Improving a minibinder against maleate isomerase

The target was maleate isomerase from an unclassified Candidatus Kentron, possibly a single domain of the protein. Its site was a largely helical surface, with some strand and loop, where hydrophobic side chains lay among charged ones.

Target sequence: MTDTLGWRKRIATLVPGTNTIVEPDFHAMSVPGVTAHTGRIPLQSADISTDEATDRLIRQVRADLLASLDELLAVRPDAVVLGLSLESFFEDTRSEIIRLSDHLAQHGIVFVDAASAVDAAFGVLGKVERVAVLTPYRPQANEMVRRFFTTAFGVDVVALQAVDCPTAHSIAEVSEDRLRHQLMELDKVNPDVIVQSGTNLSMIRLADEAERWLGRPVLAMNAILWWRALRVLGIEDRKPGFGMLLREY

Starting minibinder, 67 residues: SRSPSEAAAAYYDFLIRMYRRRIKKAREELAAAGPDSDDARELRAQIAELREELRDVERDYERFKRQ

In silico complex, binder last:
Amino acid sequence: MTDTLGWRKRIATLVPGTNTIVEPDFHAMSVPGVTAHTGRIPLQSADISTDEATDRLIRQVRADLLASLDELLAVRPDAVVLGLSLESFFEDTRSEIIRLSDHLAQHGIVFVDAASAVDAAFGVLGKVERVAVLTPYRPQANEMVRRFFTTAFGVDVVALQAVDCPTAHSIAEVSEDRLRHQLMELDKVNPDVIVQSGTNLSMIRLADEAERWLGRPVLAMNAILWWRALRVLGIEDRKPGFGMLLREY
Amino acid sequence: SRSPSEAAAAYYDFLIRMYRRRIKKAREELAAAGPDSDDARELRAQIAELREELRDVERDYERFKRQ
Repeated sequence: MTDTLGWRKRIATLVPGTNTIVEPDFHAMSVPGVTAHTGRIPLQSADISTDEATDRLIRQVRADLLASLDELLAVRPDAVVLGLSLESFFEDTRSEIIRLSDHLAQHGIVFVDAASAVDAAFGVLGKVERVAVLTPYRPQANEMVRRFFTTAFGVDVVALQAVDCPTAHSIAEVSEDRLRHQLMELDKVNPDVIVQSGTNLSMIRLADEAERWLGRPVLAMNAILWWRALRVLGIEDRKPGFGMLLREY
Repeated sequence: SRSPSEAAAAYYDFLIRMYRRRIKKAREELAAAGPDSDDARELRAQIAELREELRDVERDYERFKRQ
């Protein structure tokens, strides 16, 4: 007997409680027999307008991560995705992520996070050396983002566009017109790839569109995560409309 | 297809590469800092912590490979 909707695989994703984008993005990109399920990490504050507020949000996420995961595991998923690109940029959370990965593997559950998913994406694209990044964060975080990409992937971050969202909620409110402008600015430095960071920023369809008028890969965070989750589970379905990873790899 | 063990091995490999790059970067910054500066003391502490984390990941990976 198998799940009548999730007869191939069940993919569970843990997101901050304020996230309204991962769930609908993953549903839009789903393929027959694969279902997406979402667990939420409670947040007392969604403020990211200062370094101090951002640090507090990260500590809230860390404090409730394991409990929220335990709740989500009732789904009996084949994979768990961390729908948190913020964790990938801050070194202090890495040891907890390592322990999480080990715990899940002991239970036969595949683990996917943003950093390892981006690494896999760069691997299939081939020689990625010059990267442009769009982030929902404050411009003051740009050097930290650059340092993260350099040390995690061995790449050169040649351009950054920060949206400067003051709350986690406001990330979901960024207009497509603004994103188009920022993508055009990032393209001016002729990067090998443009990466959109942040899981509460929906760019899965716009990224696909932008690849056509820019002539280069544009990788939306939620497309990278979903693509990686599918491929590590052995699901090879191609799905056009959401960028080159799901279309071609 | 892929398995949880193959995915976990790939994740360990990524983490080890990441920590090695971070340690290398911090050592370069330390070499550029004044030897008795506050920056140098903070970088030495950071490098020690990163090395401990790398040893933990490598130990866990060796344990994982034996299973």

None of these binders was made or tested; all structures and binding effects were computed.

The starting binder engaged the target mainly through its first helix. Its Tyr11 and Tyr12 hydrogen-bonded to target Asp113 and Asp102, respectively, while its Phe14, Leu15 and Met18 supplied nonpolar contacts. Binder Arg17, Arg22 and Glu29 formed salt bridges with target Asp119, Glu91 and Arg147, in that order. Each variant was built on and compared with the current lead, initially this design.

The R2V+F14W+K25D change seemed to hurt predicted binding badly. Binder Phe14 had rested against target Ala115, Ser116, Asp119, Ala152 and Phe153; the larger tryptophan reached Phe90 but left Ser116 and Ala152. Binder Asp25 lost the lysine's contact with target Thr151. A new backbone hydrogen bond from binder Val2 to target Val232 evidently did not compensate, though no single replacement could be blamed.

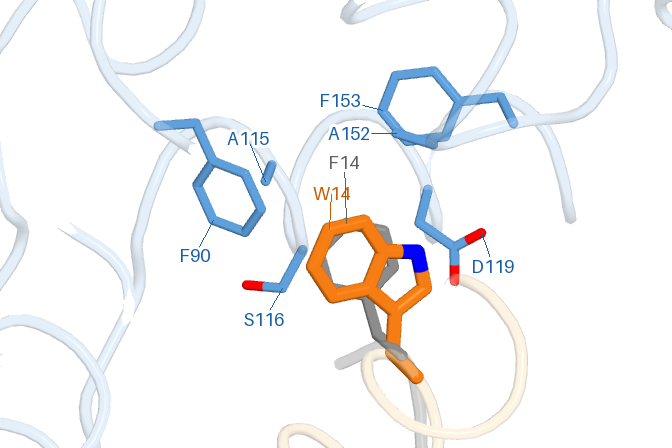
F14W is shown with the old side chain in gray, the new in orange, and target residues including Phe90, Ala115 and Phe153 in blue. Dashes in these pictures mark polar contacts in a single prediction; only those that persist from model to model count as bonds in the text.

The predicted affinity of the V57I variant, set against the current lead, came out about even. On the binder's second helix, valine and isoleucine both only grazed target Ile98, so the extra methyl group apparently added little. The replacement was not kept.

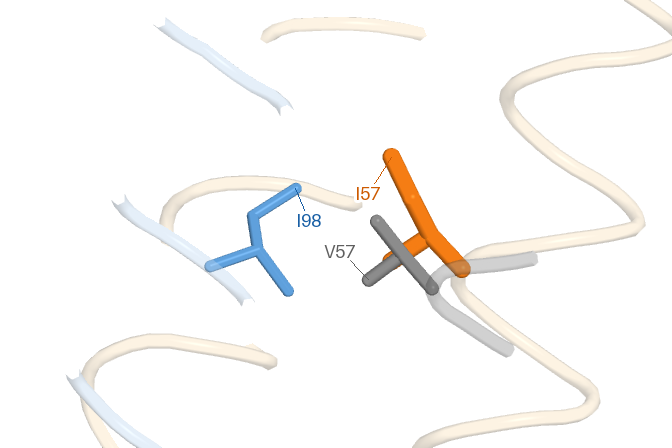
V57I is shown beside target Ile98.

With Y11H in place, the binder was expected to bind more weakly. Its Tyr11 had lain against target Ile97, Asp113 and Ser116, hydrogen-bonding to the aspartate. Histidine exchanged all this for contact with target Ser101, suggesting that its smaller ring could neither cover the same surface nor reach the carboxylate.

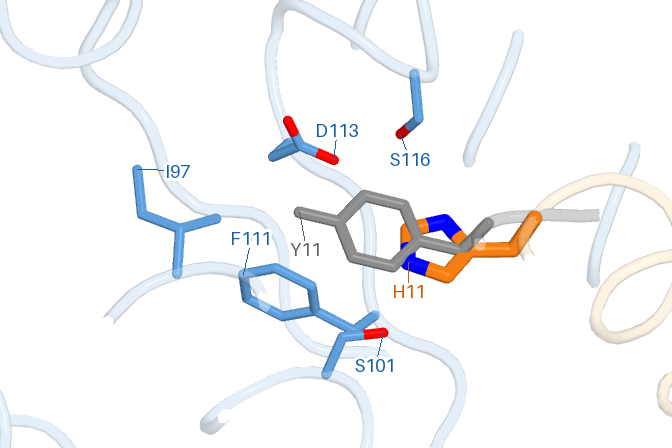
Y11H is shown with target Ile97, Ser101, Phe111, Asp113 and Ser116.

For R17Y, the computation gave much weaker binding. Arg17, on the binder's first helix, had paired with target Asp119, and neutral tyrosine cannot form that salt bridge. The variant could not be placed reliably on the target, so the lost charge pair was a likely explanation, with the new contacts unknown.

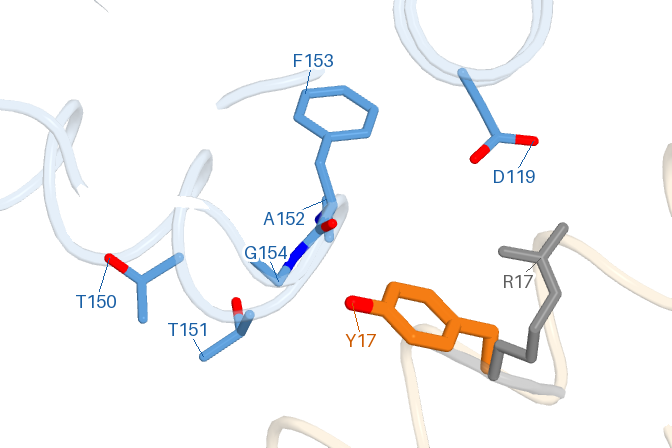
R17Y is overlaid on the earlier design's pose, with target residues including Asp119, Ala152 and Phe153.

The S3M+R17Y+R21F variant showed greatly reduced binding in the prediction, and its position on the target was uncertain. Besides the bridge to target Asp119, it gave up binder Arg21, which had hydrogen-bonded to the backbone of target Ala152 as a phenyl ring cannot. Binder Ser3 had been peripheral. Since R17Y alone was very damaging, the cost of the other replacements remained unclear.

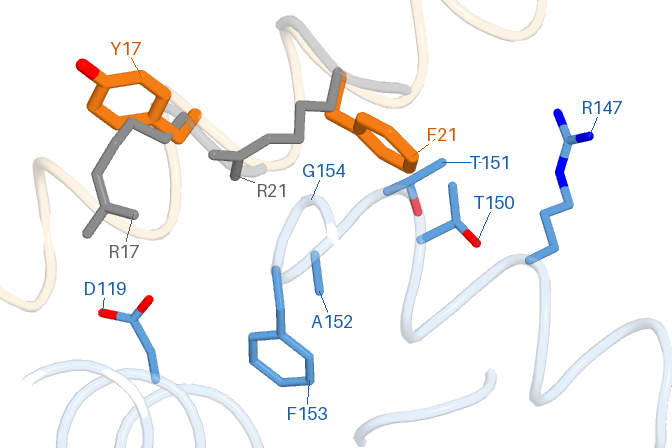
R21F and R17Y are overlaid on the earlier design's pose, with target residues including Asp119, Thr151 and Ala152.

The M18F change seemed to do little to predicted binding. Both side chains reached from the binder's first helix to target Ala152, suggesting that this spot accepted either nonpolar shape. A salt bridge appeared elsewhere, between binder Glu53 and target Arg94, without a net benefit, and the current lead stayed.

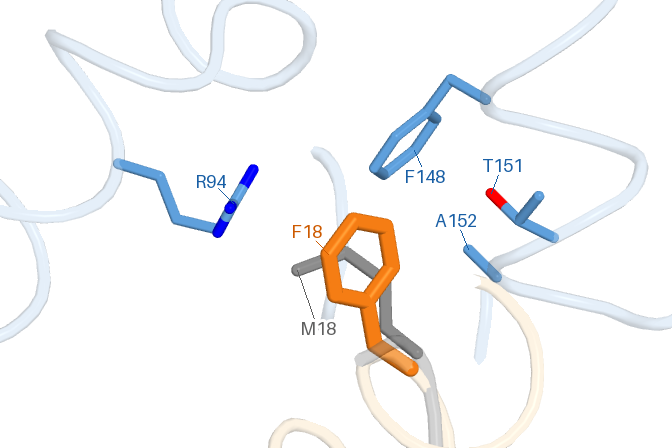
M18F is shown with target Arg94, Phe148, Thr151 and Ala152.

The modelled affinity of the S1N+R17Y+R22S variant came out far behind the current lead's. Binder Ser1 had scarcely met the target, but the two arginines had bridged to target Asp119 and Glu91. No dependable bound arrangement emerged. Removing positive charge opposite these acids plausibly hurt, although R17Y could have accounted for the result by itself.

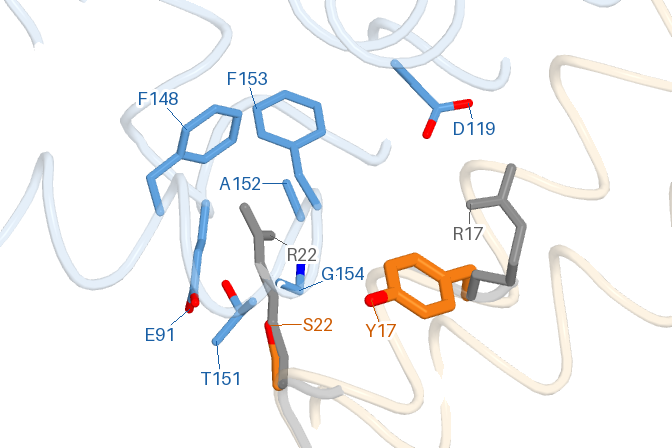
R22S and R17Y are overlaid on the earlier design's pose, with target residues including Glu91, Asp119 and Thr151.

With D60R in place, the binder was predicted to bind far better. Asp60, on its second helix, had only brushed target Ile98. Arginine lay against that residue and formed a salt bridge with target Asp102, its long stem and positive tip apparently suiting a hydrophobic patch beside an acid. Elsewhere, binder Met18 gained target Phe148 and binder Arg21 bridged to target Asp119, while binder Phe14 left target Phe153. This variant became the current lead.

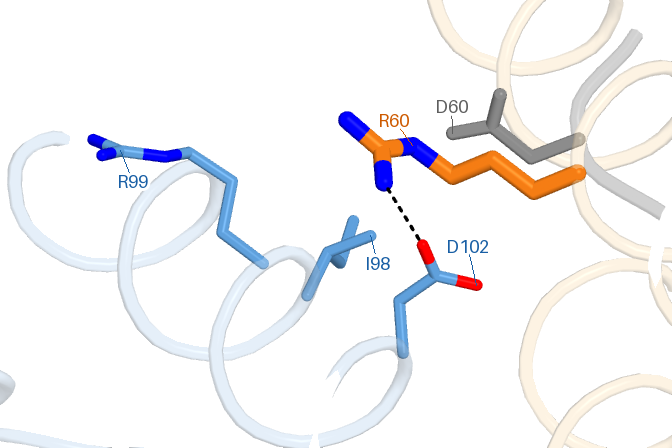
D60R is shown with target Ile98, Arg99 and Asp102.

Computed on this new background, R17Y gave much weaker binding. It again removed the salt bridge from binder Arg17 to target Asp119 and left no trustworthy placement. Neither the binder's new Arg60 nor its Arg21, which shared that aspartate in the current lead, appeared able to cover the loss.

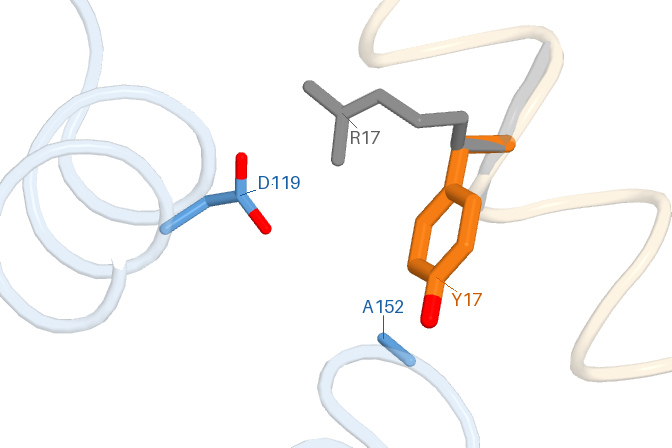
R17Y is overlaid on the earlier design's pose, with target Asp119 and Ala152.

The L15I+R17L+E29D variant showed sharply reduced binding in the model. Along the binder's first helix, Ile15 only skimmed target Ile98 where leucine had sat firmly, Leu17 lost the bridge to target Asp119, and the shorter Asp29 lost the one to target Arg147. Binder Arg21 also released Asp119. Leaving that acid without its arginines was a plausible cause, though the replacements were not separated.

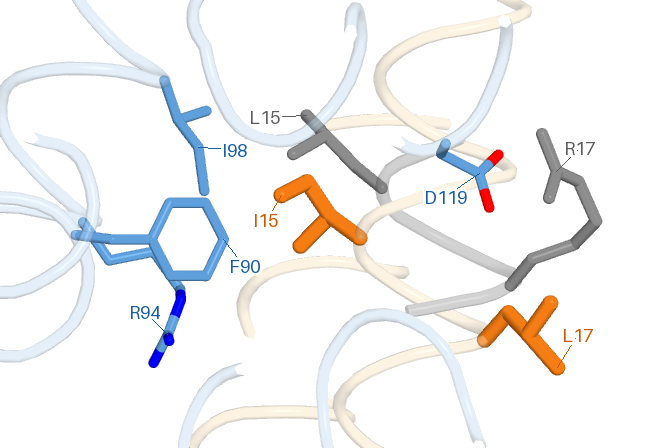
L15I and R17L are shown with target Phe90, Arg94, Ile98 and Asp119.

The Y11E+Y12L+R21E change seemed to hurt predicted binding severely. The original binder residues had made polar contacts with target Asp113, Asp102 and Asp119, respectively. Leucine has no hydroxyl to donate a hydrogen bond, and the glutamates would have faced like charges. Repulsion was a reasonable inference, but the modelled complex was too uncertain to show it.

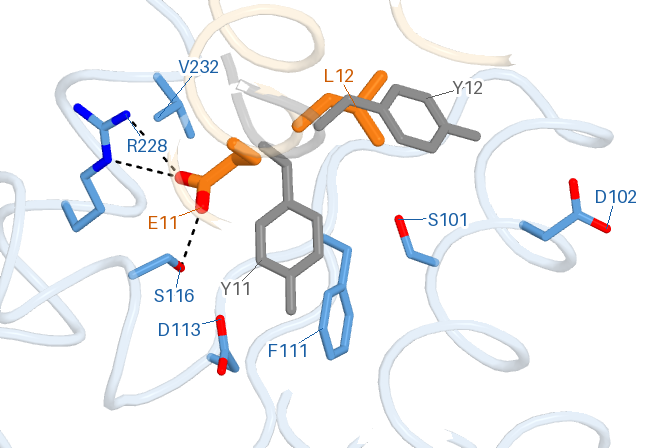
Y11E and Y12L are shown with target residues including Asp102, Phe111 and Asp113.

The computed affinity of the E29I variant came out roughly level with the current lead's. Isoleucine, far along the binder's first helix, lost the salt bridge to target Arg147 and found no lasting partner, while small contacts rearranged elsewhere. That bridge appeared dispensable, perhaps because water competed for its charges. The replacement was not kept.

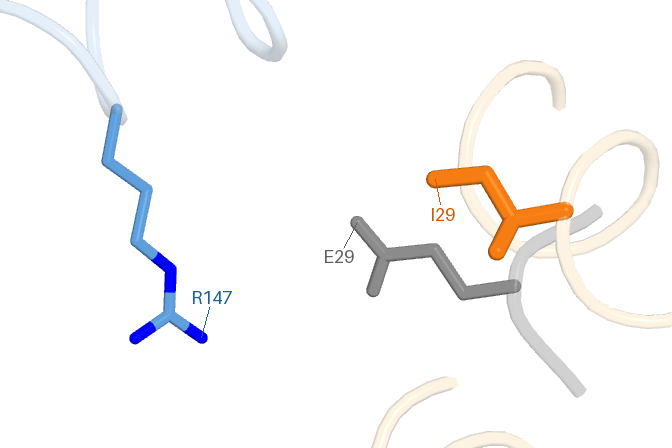
E29I is shown beside target Arg147.

With R60G in place, the binder was expected to bind far worse. Glycine lost both the contact with target Ile98 and the bridge to target Asp102, and the earlier gains at binder Met18 and Arg21 disappeared. This suggested that arginine contributed in its own right, beyond removing an unfavorable aspartate, although glycine may also have loosened the helix.

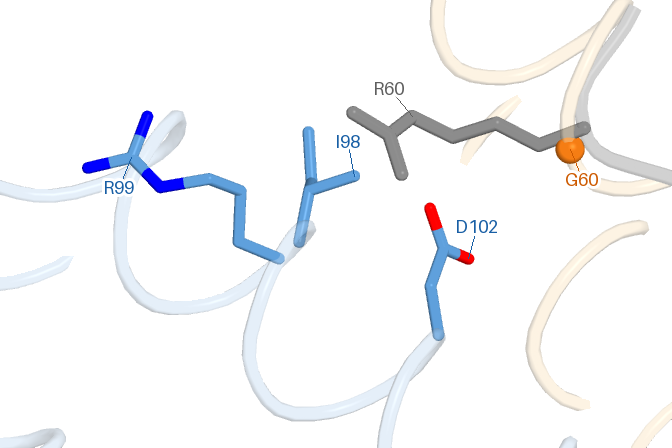
R60G is shown with target Ile98, Arg99 and Asp102.

For S1F+F14Y+E29Y, the computation gave essentially unaltered binding. Binder Tyr14 kept the phenylalanine's contacts with target Ala115, Ser116 and Asp119, so a hydroxyl seemed tolerable there. Binder Phe1 found no stable partner, and Tyr29 traded the bridge to target Arg147 for a glancing contact with target Thr150. The current lead was retained.

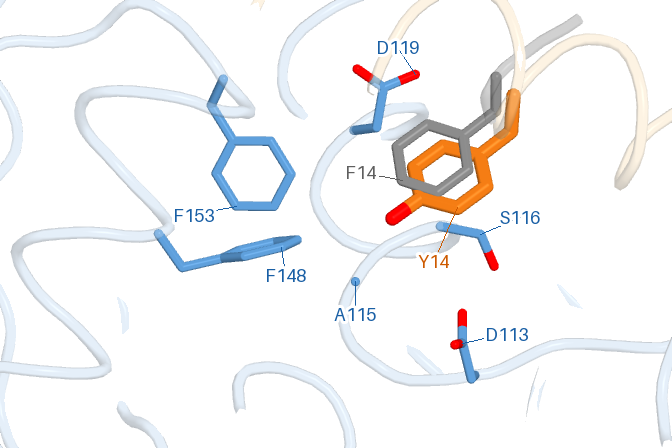
F14Y is shown with target residues including Ala115, Ser116 and Asp119.

The S3T+R22M+F64L variant showed improved binding in the prediction. Binder Arg22 had bridged to target Glu91 but also sat near the positive target Arg94. Methionine gave up both attraction and repulsion, settling against target Arg94, Phe148, Thr151 and Ala152, with a backbone hydrogen bond to Thr151. A flexible, uncharged chain plausibly suited this partly hydrophobic spot. Binder Thr3 and Leu64 made only light contacts, while binder Arg2 gained a bridge to target Asp78 despite approaching target Lys9. No replacement could take sole credit, and all three joined D60R in the current lead.

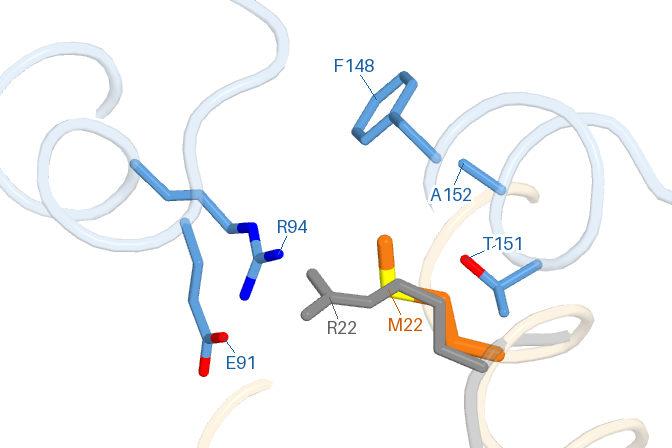
R22M is shown with target Glu91, Arg94, Phe148, Thr151 and Ala152.

The A8E+E29D+Q46D change seemed to hurt predicted binding. Binder Glu8 made fuller contact with target Ala105 than alanine had, but the binder shifted and its Arg2 lost its bonds to target Asp78 and Gly108. Binder position 29 remained unengaged, and Asp46 on the second helix lost a faint contact with target Arg147. The shift or the added negative charge might have been responsible.

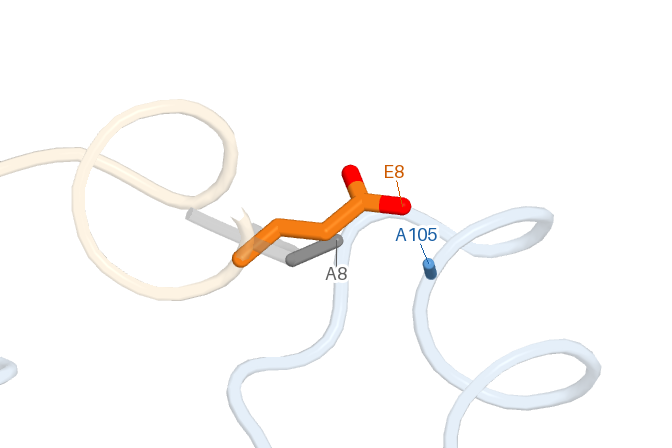
A8E is shown beside target Ala105.

The predicted affinity of the R17L+E29P+L64F variant came out behind the current lead's. The restored Phe64, on the binder's second helix, leaned on target Ala105, but binder Leu17 could not pair with target Asp119, and binder Arg2 released target Asp78. Binder Pro29 stayed clear of the target and may have strained its helix. The loss fitted the other Arg17 replacements without isolating a cause.

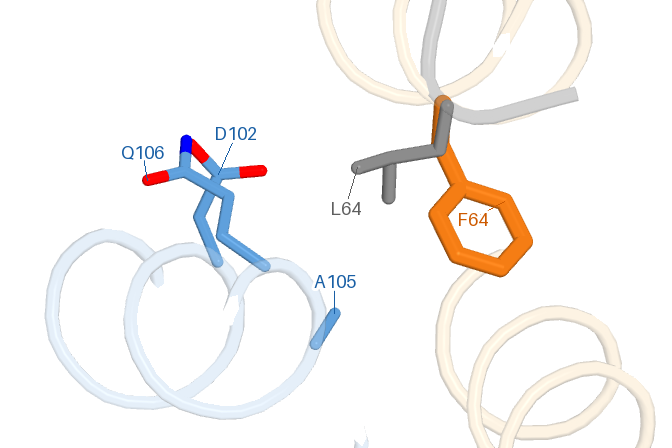
L64F is shown with target Asp102, Ala105 and Gln106.

For the reversion R60D, the computation gave weaker binding. Aspartate no longer reached target Ile98 or paired with target Asp102, and binder Arg2 lost its hold on target Asp78. Arg60 thus appeared to matter on this background too, and it was retained.

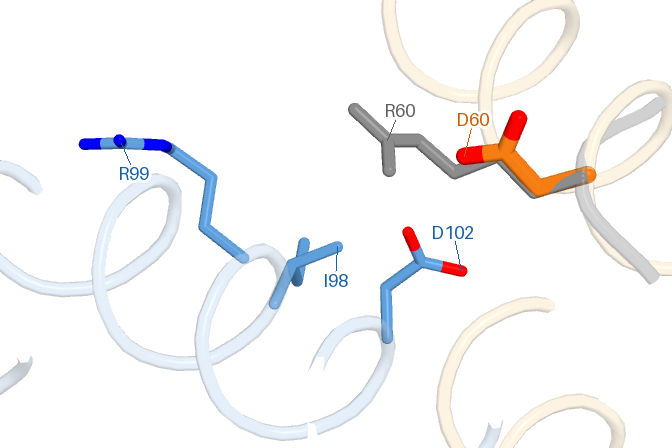
R60D is shown with target Ile98, Arg99 and Asp102.

The best design overall carried S3T+R22M+D60R+F64L. It was predicted to bind far better than the starting design, with a confidently modelled interface.

Final sequence: SRTPSEAAAAYYDFLIRMYRRMIKKAREELAAAGPDSDDARELRAQIAELREELRDVERRYERLKRQ

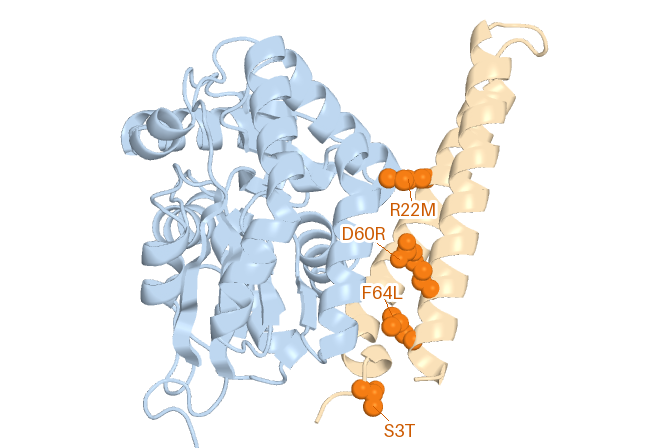
The final complex is shown with the target in pale blue, the binder in pale orange, and side chains that differ from the start as orange spheres.

The predictions favored a binder that gave the target's aspartates suitable partners while covering the nonpolar surface beside them. Single replacements supported three binder positions most clearly: tyrosine at 11, hydrogen-bonding to target Asp113; arginine at 17, pairing with target Asp119; and arginine at 60, lying along target Ile98 to reach Asp102. Binder Tyr12 and Arg21 reinforced this pattern, though they were only changed in combinations.

Around those anchors, the favored designs had a phenylalanine-sized ring at binder position 14, leucine at 15 against target Ile98, and a nonpolar residue at 18, where methionine and phenylalanine fared alike. Methionine at 22 was favored together with Thr3 and Leu64, while position 29 did not need its charge. The predictions argued against removing the anchoring arginines, shrinking Tyr11 to histidine, or placing acidic side chains opposite the target's aspartates.